Reading a nanobody interface on a STAS/SEC14 domain-containing protein

This site asks a binder to solve two problems at once. Part of it is greasy and aromatic, which favors close-fitting side chains with little charge. Around that lie acids and bases in close company, so a charged side chain that attracts one neighbor may repel the next. The target is a STAS/SEC14 domain-containing protein from Anaerolineae, and the binder is a nanobody, a single antibody domain that makes contact mainly through three loops, CDR1 to CDR3. All structures and binding outcomes here come from computation; none was measured in a laboratory.

Target sequence: MSVSDLKRQWGLTFYVRSDGTDMYIFEDTRSDTINAWSQIAIQRDLAAAADNRHMVCLYDLRGCSVSPYAVLQGHETIQQTPPNVRQSIAVLIDDNGILRAMQSIIRRLTKPNLQQTILLFTDPANAELWLNQRRIEMDS

Starting nanobody: QVQLQESGGGLVQAGGSLRLSCAVSGITVSLAFMYWYRQAPGKQRELVAIIDRDGYAAYADSAKGRFTISRDNTKNTVYLQMDNLKPEDTAVYYCNASRGGAQYWGQGTQVTVSS

Structure prediction before any mutation:
Amino acid sequence: MSVSDLKRQWGLTFYVRSDGTDMYIFEDTRSDTINAWSQIAIQRDLAAAADNRHMVCLYDLRGCSVSPYAVLQGHETIQQTPPNVRQSIAVLIDDNGILRAMQSIIRRLTKPNLQQTILLFTDPANAELWLNQRRIEMDS
Amino acid sequence: QVQLQESGGGLVQAGGSLRLSCAVSGITVSLAFMYWYRQAPGKQRELVAIIDRDGYAAYADSAKGRFTISRDNTKNTVYLQMDNLKPEDTAVYYCNASRGGAQYWGQGTQVTVSS
């Protein structure tokens, strides 16, 4: 299992967990925090493309208001993922009753022409189970 | 009112061990992001370790394999076990808590590693 740098910039903390998961913790979704995330995410995508590696990511947005900037920049950053990168991204949000609507929008916007799957969760245990299943299915 | 109190620093010979404690009041450590930082004389403060709300830990490259962050929720306390200490680890070590967009800092504890 590889070890990577722990980084904290603005309201973003990034690290790779011992199980290989790219972990992103958001304290807020202000533009500086989202820009820091975008820069790290693009670099991680490029590294995974070079290694032909399945990426498993967990984004912790619990306790945050999701800004319009975060939605726009999130979409644009994810669209920059190289086409040969296999990605499984679990997003943790608070349970506020909009989960199904958000999942439908995300599914439509991220259709898997890049082997990229993004799902939202309000329960951390369900996110972990899904990511583990994705490791089993997608690791080669 | 949120308070963080570090303890456990001191003078130790190279190759030795120390355990730092961060006792926290006013917030619950398992609901916050808890960090250790250090600052050596004449250097910028640097991030050493995190323990996240789900209990996963991560470390800066300089600490990996030698330092262990942990949490005791019943004592509302975070620890940094430091093994195989080197003179380069000499610094003031700070506990930091982040919750709800606010950050809280302790006053620091000095760690000095003699060669």

Numbering runs sequentially along each chain. In the starting model, the binder's Phe33 (CDR1) packed on target Ile25, while its Ile50 and Ala58 (CDR2) lay against target Tyr15, Ile50 also reaching Leu6. Nearby, the binder's Arg53 and Asp54 paired with target Asp60 and Arg62. Tyr35 and Tyr37 of the binder met target Arg8, and Ser98 (CDR3) met target Glu27. Each trial below altered the best design so far, called the template.

Trial 1 was the swap Arg53 to Asp in CDR2. Arg53 formed a salt bridge with target Asp60, although target Arg62, a like charge, was also close. The swap is predicted to weaken binding greatly, and the template stayed as it was. The model no longer settled on a reliable placement. Probably the new acid faced Asp60 with repulsion where there had been attraction.

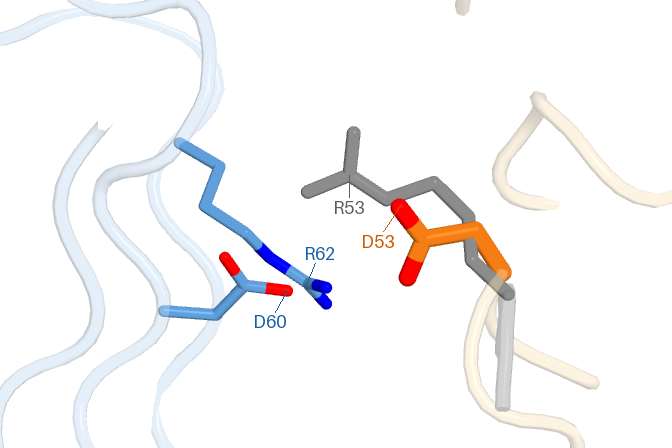
Arg53 to Asp, with the old side chain in gray, the new one in orange and target residues Asp60 and Arg62 in blue, the variant laid onto the earlier design's pose. Here and below, any dashes link polar atoms that lie close in one sampled model; only those that persist from model to model count as bonds in the text.

Trial 2 turned to CDR3 with the swap Ser98 to Glu. Ser98 was small and hydrogen-bonded to target Glu27. The variant ranked far worse, so the template was kept. No dependable interface was modelled. A second acid beside Glu27 would be expected to repel it, which likely explains the loss.

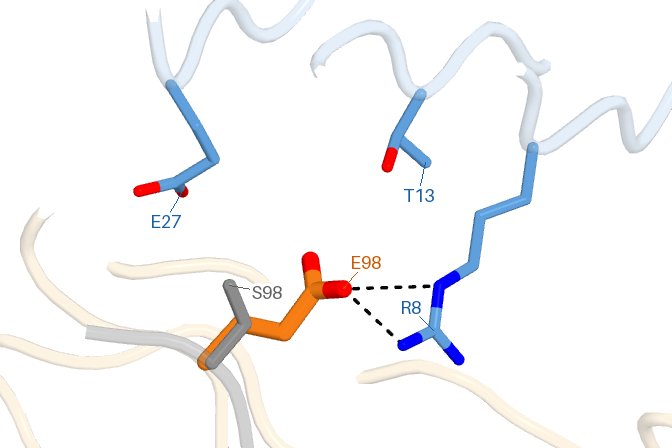
Ser98 to Glu, shown with target residues Arg8, Thr13 and Glu27.

Trial 3 paired Tyr35 to Arg in CDR1 with Tyr59 to His in CDR2. Tyr35 packed on target Arg8 and hydrogen-bonded to target Thr13; Tyr59 only brushed target Ser4 and Leu6. Together the swaps are computed to be strongly unfavorable, and the template did not change. The predicted binding arrangement was lost. Removing the aromatic ring at 35 may have mattered most, since that residue had the fuller contacts, but the pair was not separated.

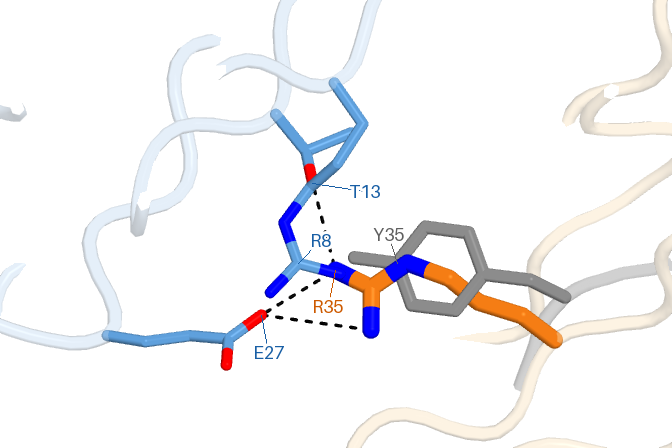
Tyr35 to Arg, shown with target residues Arg8, Thr13 and Glu27.

Trial 4 was Tyr56 to Asp in CDR2. The tyrosine packed on target Arg17, so the swap traded an aromatic ring for a short acid near a base. Predicted binding was essentially unchanged, and the template was retained. Asp56 made only slight contact with target Tyr15, and Ile50 no longer packed on that tyrosine. Elsewhere, the binder's Phe33 packed on Glu27, and Tyr35 gained hydrogen bonds to Arg8 and Glu27. These gains and losses may have roughly offset each other.

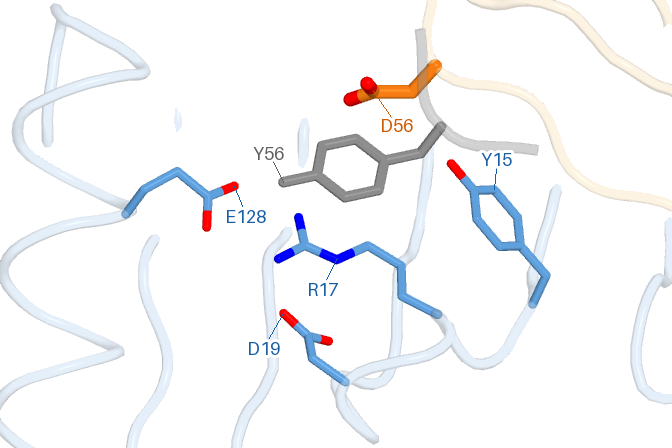
Tyr56 to Asp, shown with target residues Tyr15, Arg17, Asp19 and Glu128.

Trial 5 combined Tyr35 to Asp in CDR1 with Asp54 to Ser in CDR2. Tyr35 still packed on Arg8 and hydrogen-bonded to Thr13. Asp54 held a salt bridge with target Arg62 while sitting close to the like-charged Asp60. The pair is predicted to impair binding severely, and the template stood. The model gave no trustworthy pose. The ring at 35 and the charge at 54 were both gone, and either loss could be responsible.

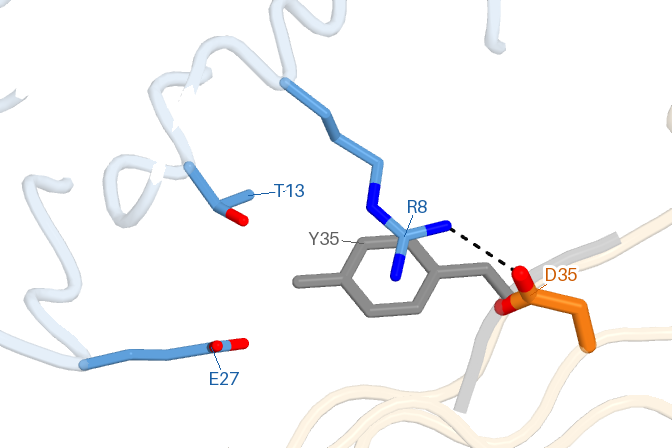
Tyr35 to Asp, shown with target residues Arg8, Thr13 and Glu27.

Trial 6 joined Leu31 to Ser in CDR1 with Tyr56 to Glu in CDR2. Leu31 had no lasting contact with the target, and Tyr56 packed on Arg17. This variant ranked better and became the template. Glu56 also packed on Arg17, where its opposite charge plausibly helped. Ser31 still had no lasting contact, though a polar residue may suit an exposed position better than leucine. The binder's Asp61 also shifted, leaving the neighborhood of target Asp5 to pack on Ser4. The improvement belongs to the pair.

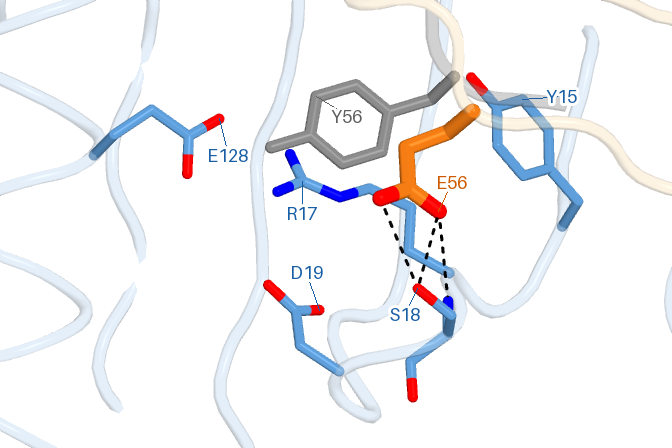
Tyr56 to Glu, shown with target residues Tyr15, Arg17, Ser18, Asp19 and Glu128.

Trial 7 returned to CDR3 with Ser98 to Ala. The serine's hydrogen bond to Glu27 was at stake, because alanine has no polar group in its side chain. The swap is predicted to strengthen binding, and it was carried forward into the template. Ala98 packed on Glu27 instead, while Asp61 lost its packing on Ser4. One possible reason is that alanine avoids the cost of burying a hydroxyl group.

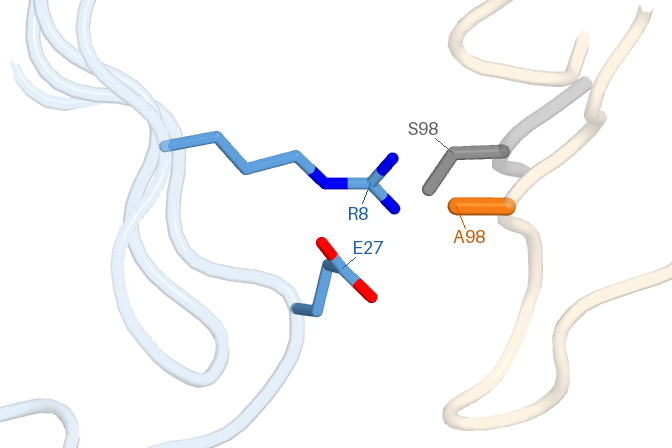
Ser98 to Ala, shown with target residues Arg8 and Glu27.

Trial 8 was Ala58 to Phe in CDR2. Ala58 packed on target Leu6 and Tyr15, so a large ring was offered to a greasy, aromatic neighborhood. The swap is computed to be highly unfavorable, and the template was unaltered. No reliable pose emerged. The ring was probably too bulky for the space that alanine had filled.

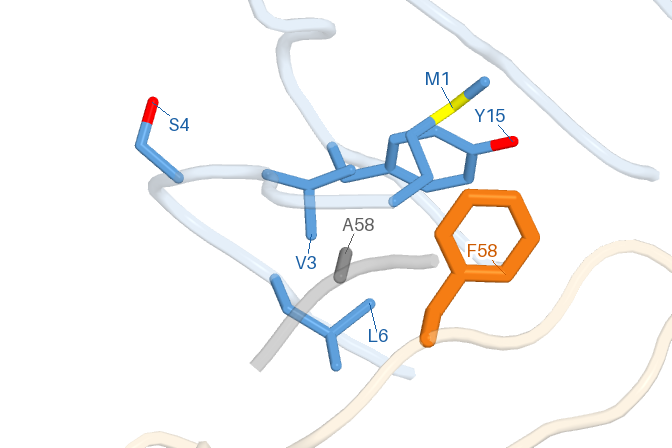
Ala58 to Phe, shown with target residues Met1, Val3, Ser4, Leu6 and Tyr15.

Trial 9 tested a smaller increase at the same place, Ala58 to Val. The old contacts were again with Leu6 and Tyr15. Predicted binding was sharply reduced, leaving the template in place. Here too the model found no dependable placement. It seems that even modest added bulk was poorly tolerated.

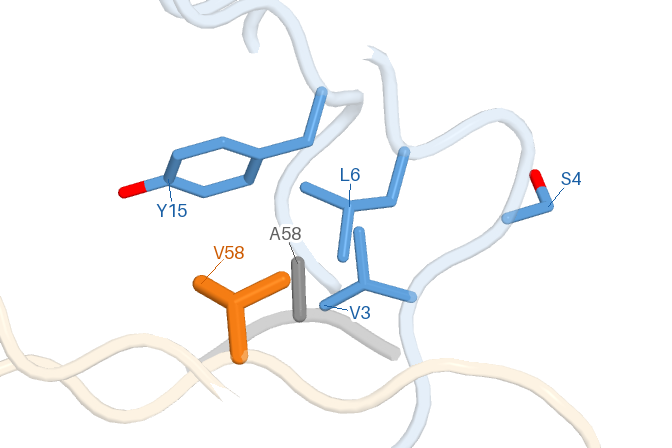
Ala58 to Val, shown with target residues Val3, Ser4, Leu6 and Tyr15.

Trial 10 brought together Arg53 to Gln and Ala57 to Tyr, both in CDR2. Arg53 kept its salt bridge with Asp60, and its side chain also hydrogen-bonded to the backbone of Arg62 and packed on that residue, despite the like charge. Ala57 had no lasting target contact. The pair ranked far worse, and the template was not replaced. The interface could not be modelled with confidence. Glutamine is polar but uncharged, so it could not replace the salt bridge, though the new tyrosine may have contributed.

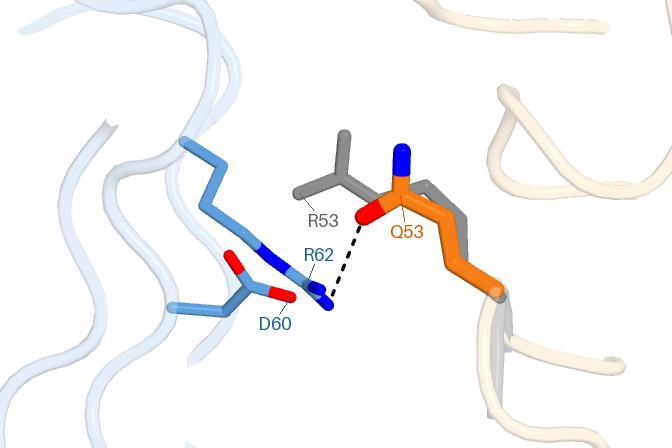
Arg53 to Gln, shown with target residues Asp60 and Arg62.

Trial 11 combined Asp54 to Ile with Tyr59 to Leu, again in CDR2. Asp54 paired with Arg62 near the like-charged Asp60, and Tyr59 lightly touched Ser4 and Leu6. Together they are predicted to weaken binding greatly, so the template remained. Ile54 made only slight contact with target Arg17 and Glu128, and Leu59 little more with Leu6. Tyr35 now packed on Thr13, and the binder's Gln103 hydrogen-bonded to Arg8. Those gains evidently did not compensate, perhaps because isoleucine cannot form the salt bridge with Arg62.

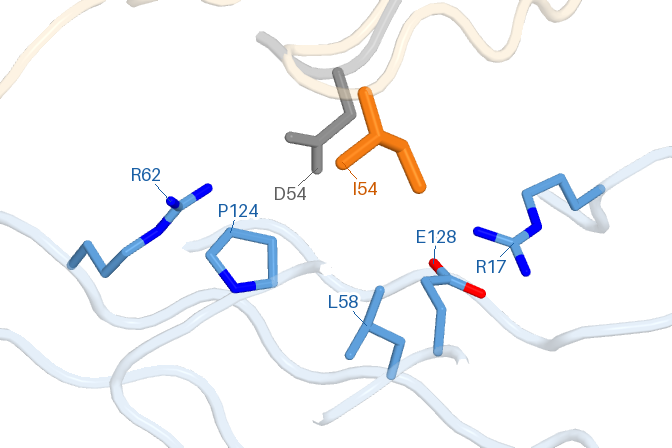
Asp54 to Ile, shown with target residues Arg17, Leu58, Arg62, Pro124 and Glu128.

Trial 12 paired Glu56 to Gln with Ala58 to Tyr. Glu56 packed on Arg17, and Ala58 on Leu6 and Tyr15. Predicted binding was much reduced, and the template carried on unchanged. No convincing pose was found. The bulk of Tyr58 is a likely cause, given the other enlargements there, but the lost charge at 56 cannot be ruled out.

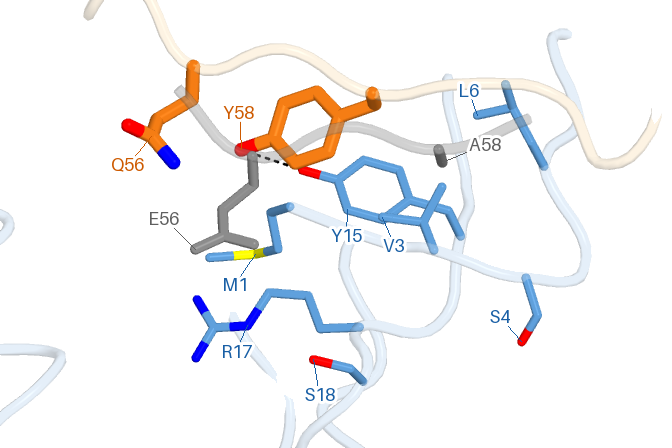
Ala58 to Tyr and Glu56 to Gln, shown with target residues Met1, Val3, Ser4, Leu6, Tyr15, Arg17 and Ser18.

Trial 13 was Tyr59 to Gly, a swap that removed the whole side chain. Tyr59 had only light contact with Ser4 and Leu6. Predicted binding held about level, and the template was kept. Gly59 touched the same two residues just as lightly, and Tyr35 gained packing on Thr13. The tyrosine side chain was apparently contributing little.

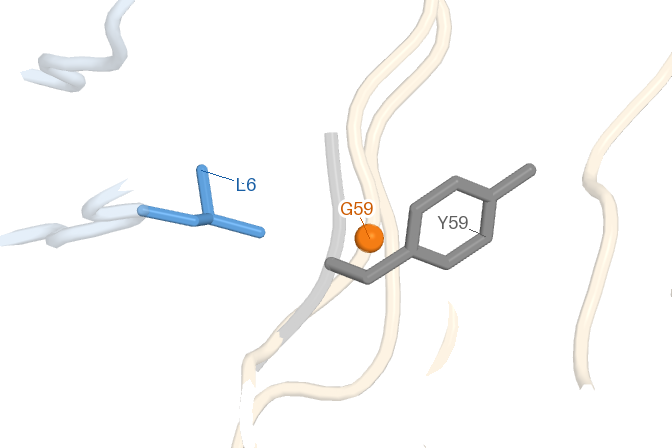
Tyr59 to Gly, shown with target residue Leu6.

Trial 14 was Ile50 to Trp in CDR2. Ile50 packed on Leu6, Thr13 and Tyr15, and tryptophan offered a larger, aromatic surface. The swap is predicted to impair binding badly, and the template stayed. The modelled placement became unreliable. Tryptophan was probably too large for a spot that isoleucine already filled.

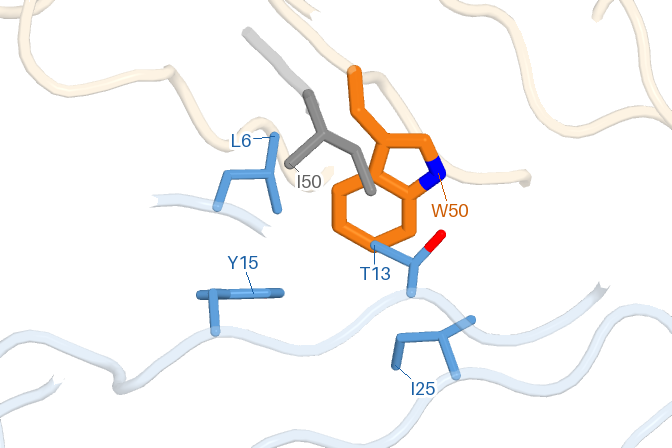
Ile50 to Trp, shown with target residues Leu6, Thr13, Tyr15 and Ile25.

Trial 15 combined Asp52 to Asn with Tyr59 to Glu, both in CDR2. Asp52 hydrogen-bonded to Tyr15, and Tyr59 had its usual light contacts with Ser4 and Leu6. The pair is computed to be favorable and became the new template. Asn52 kept the hydrogen bond to Tyr15 and also packed on Ile25; Glu59 still touched Leu6 lightly. Phe33 packed on Glu27, Tyr35 on Thr13 and the binder's Leu47 on Lys7. A neutral amide may sit more easily beside greasy Ile25 than an acid does, but the swaps were not tested apart.

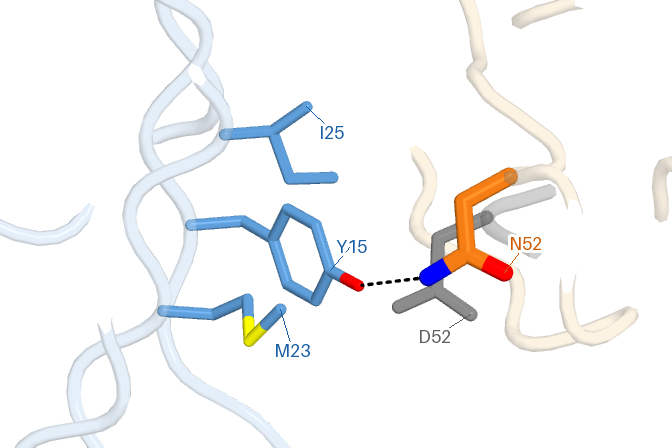
Asp52 to Asn, shown with target residues Tyr15, Met23 and Ile25.

Trial 16 joined Asn52 to Tyr with Asp54 to Glu. Asn52 hydrogen-bonded to Tyr15 and packed on Ile25; Asp54 paired with Arg62 close to Asp60. The variant ranked worse, though not drastically so, and the template held. Tyr52 packed on Met23, Ile25 and Asp60 and hydrogen-bonded to Asp60, but the bond to Tyr15 was gone. Glu54 kept the salt bridge and packed on Pro124, while Leu47 no longer packed on Arg8. The contacts alone do not explain the decline, though the larger residue at 52 may have disturbed the fit.

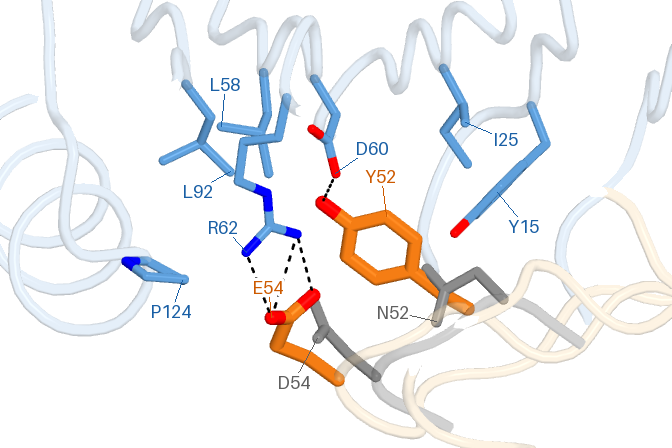
Asn52 to Tyr and Asp54 to Glu, shown with target residues Tyr15, Ile25, Leu58, Asp60, Arg62, Leu92 and Pro124.

Trial 17 paired Asn52 to Arg with Ala98 to Val, in CDR2 and CDR3. Asn52 held Tyr15 and Ile25, and Ala98 packed on Glu27. The pair is predicted to weaken binding greatly, and the template was preserved. Arg52 packed on Ile25 and formed a salt bridge with Asp60, but it came close to the like-charged Arg62 and lost the bond to Tyr15. Val98 still packed on Glu27. Tyr35 exchanged its contacts with Thr13 for a hydrogen bond to Glu27, and Ile50 came away from Leu6. Repulsion between Arg52 and Arg62 may have contributed.

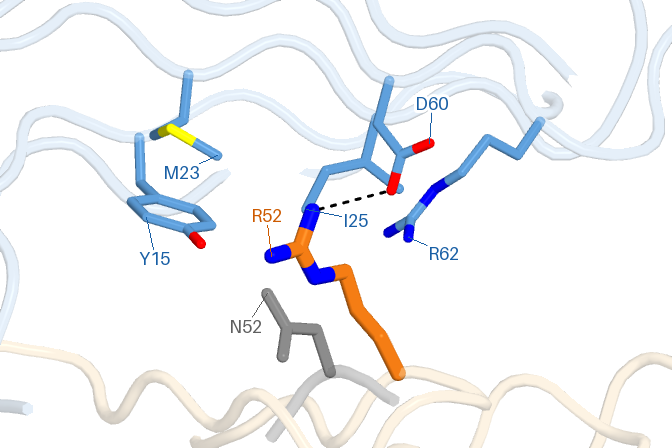
Asn52 to Arg, shown with target residues Tyr15, Met23, Ile25, Asp60 and Arg62.

Trial 18 combined Asn52 to His with Gln103 to Asn in CDR3. Asn52 had the same two partners, while Gln103 lightly touched Arg8 and Glu27. Predicted binding was greatly reduced, so the template was left alone. His52 packed on Ile25 without the hydrogen bond to Tyr15, and Asn103 gained one to Arg8. Leu47 lost its packing on Arg8, Ile50 on Leu6 and Tyr35 on Thr13. The missing bond to Tyr15 may be part of the reason, but the two swaps cannot be separated.

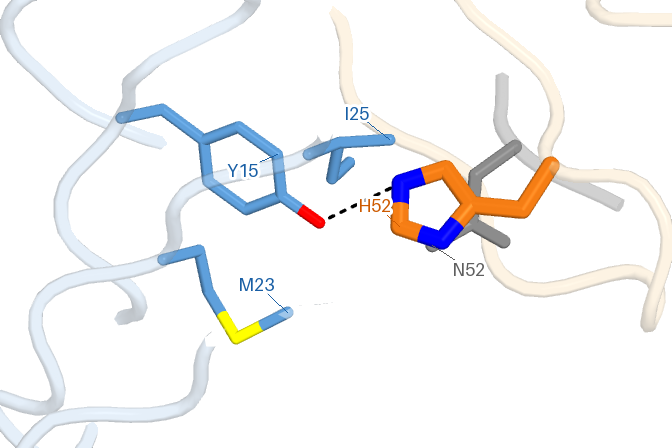
Asn52 to His, shown with target residues Tyr15, Met23 and Ile25.

The best design was therefore the template from trial 15, with Ser31, Asn52, Glu56, Glu59 and Ala98. It ranked far better than the starting nanobody, and its interface was modelled with confidence. In that model, Glu56 formed a salt bridge with Arg17 and a hydrogen bond to Tyr15.

Final nanobody: QVQLQESGGGLVQAGGSLRLSCAVSGITVSSAFMYWYRQAPGKQRELVAIINRDGEAAEADSAKGRFTISRDNTKNTVYLQMDNLKPEDTAVYYCNAARGGAQYWGQGTQVTVSS

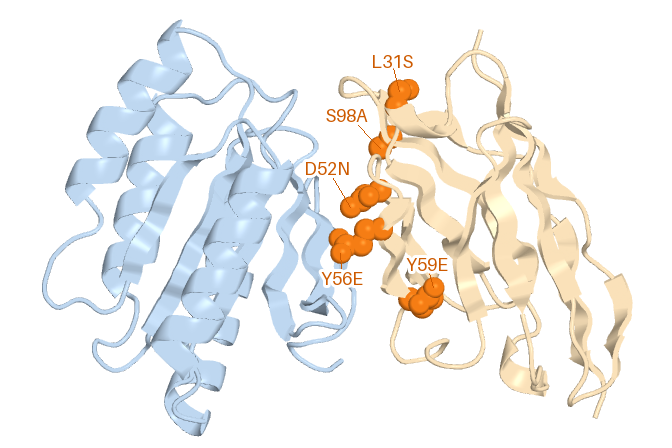
The whole final complex, with the target in pale blue, the binder in pale orange and the side chains that differ from the start as orange spheres.

What does this target want from a binder? The predictions favor a compact, greasy center, with isoleucine at 50 and alanine at 58 against Leu6 and Tyr15. Tryptophan at 50, and phenylalanine or valine at 58, each did great predicted harm alone, so added bulk is best avoided there. Position 98 favors a small side chain without charge: alanine ranked better than serine, and glutamate beside Glu27 far worse.

Around that center, charges need the right partners. Arginine at 53 suits Asp60, and an acid there should be avoided. An acid at 54 appears to suit Arg62, and glutamate at 56 appears to suit Arg17, but the evidence for both comes largely from paired swaps. Tyrosine at 35 seems worth keeping for Arg8 and Thr13, with the same caution. At 52, asparagine, which meets both Tyr15 and Ile25, is favored over the larger tyrosine, arginine and histidine, though every trial there included a second swap. Position 59 looks more forgiving, since glycine alone changed little. The broader lesson is that new contacts did not guarantee a better prediction: a swap also had to fit the space and preserve the partnerships around it. Whether any of these designs truly binds remains unknown.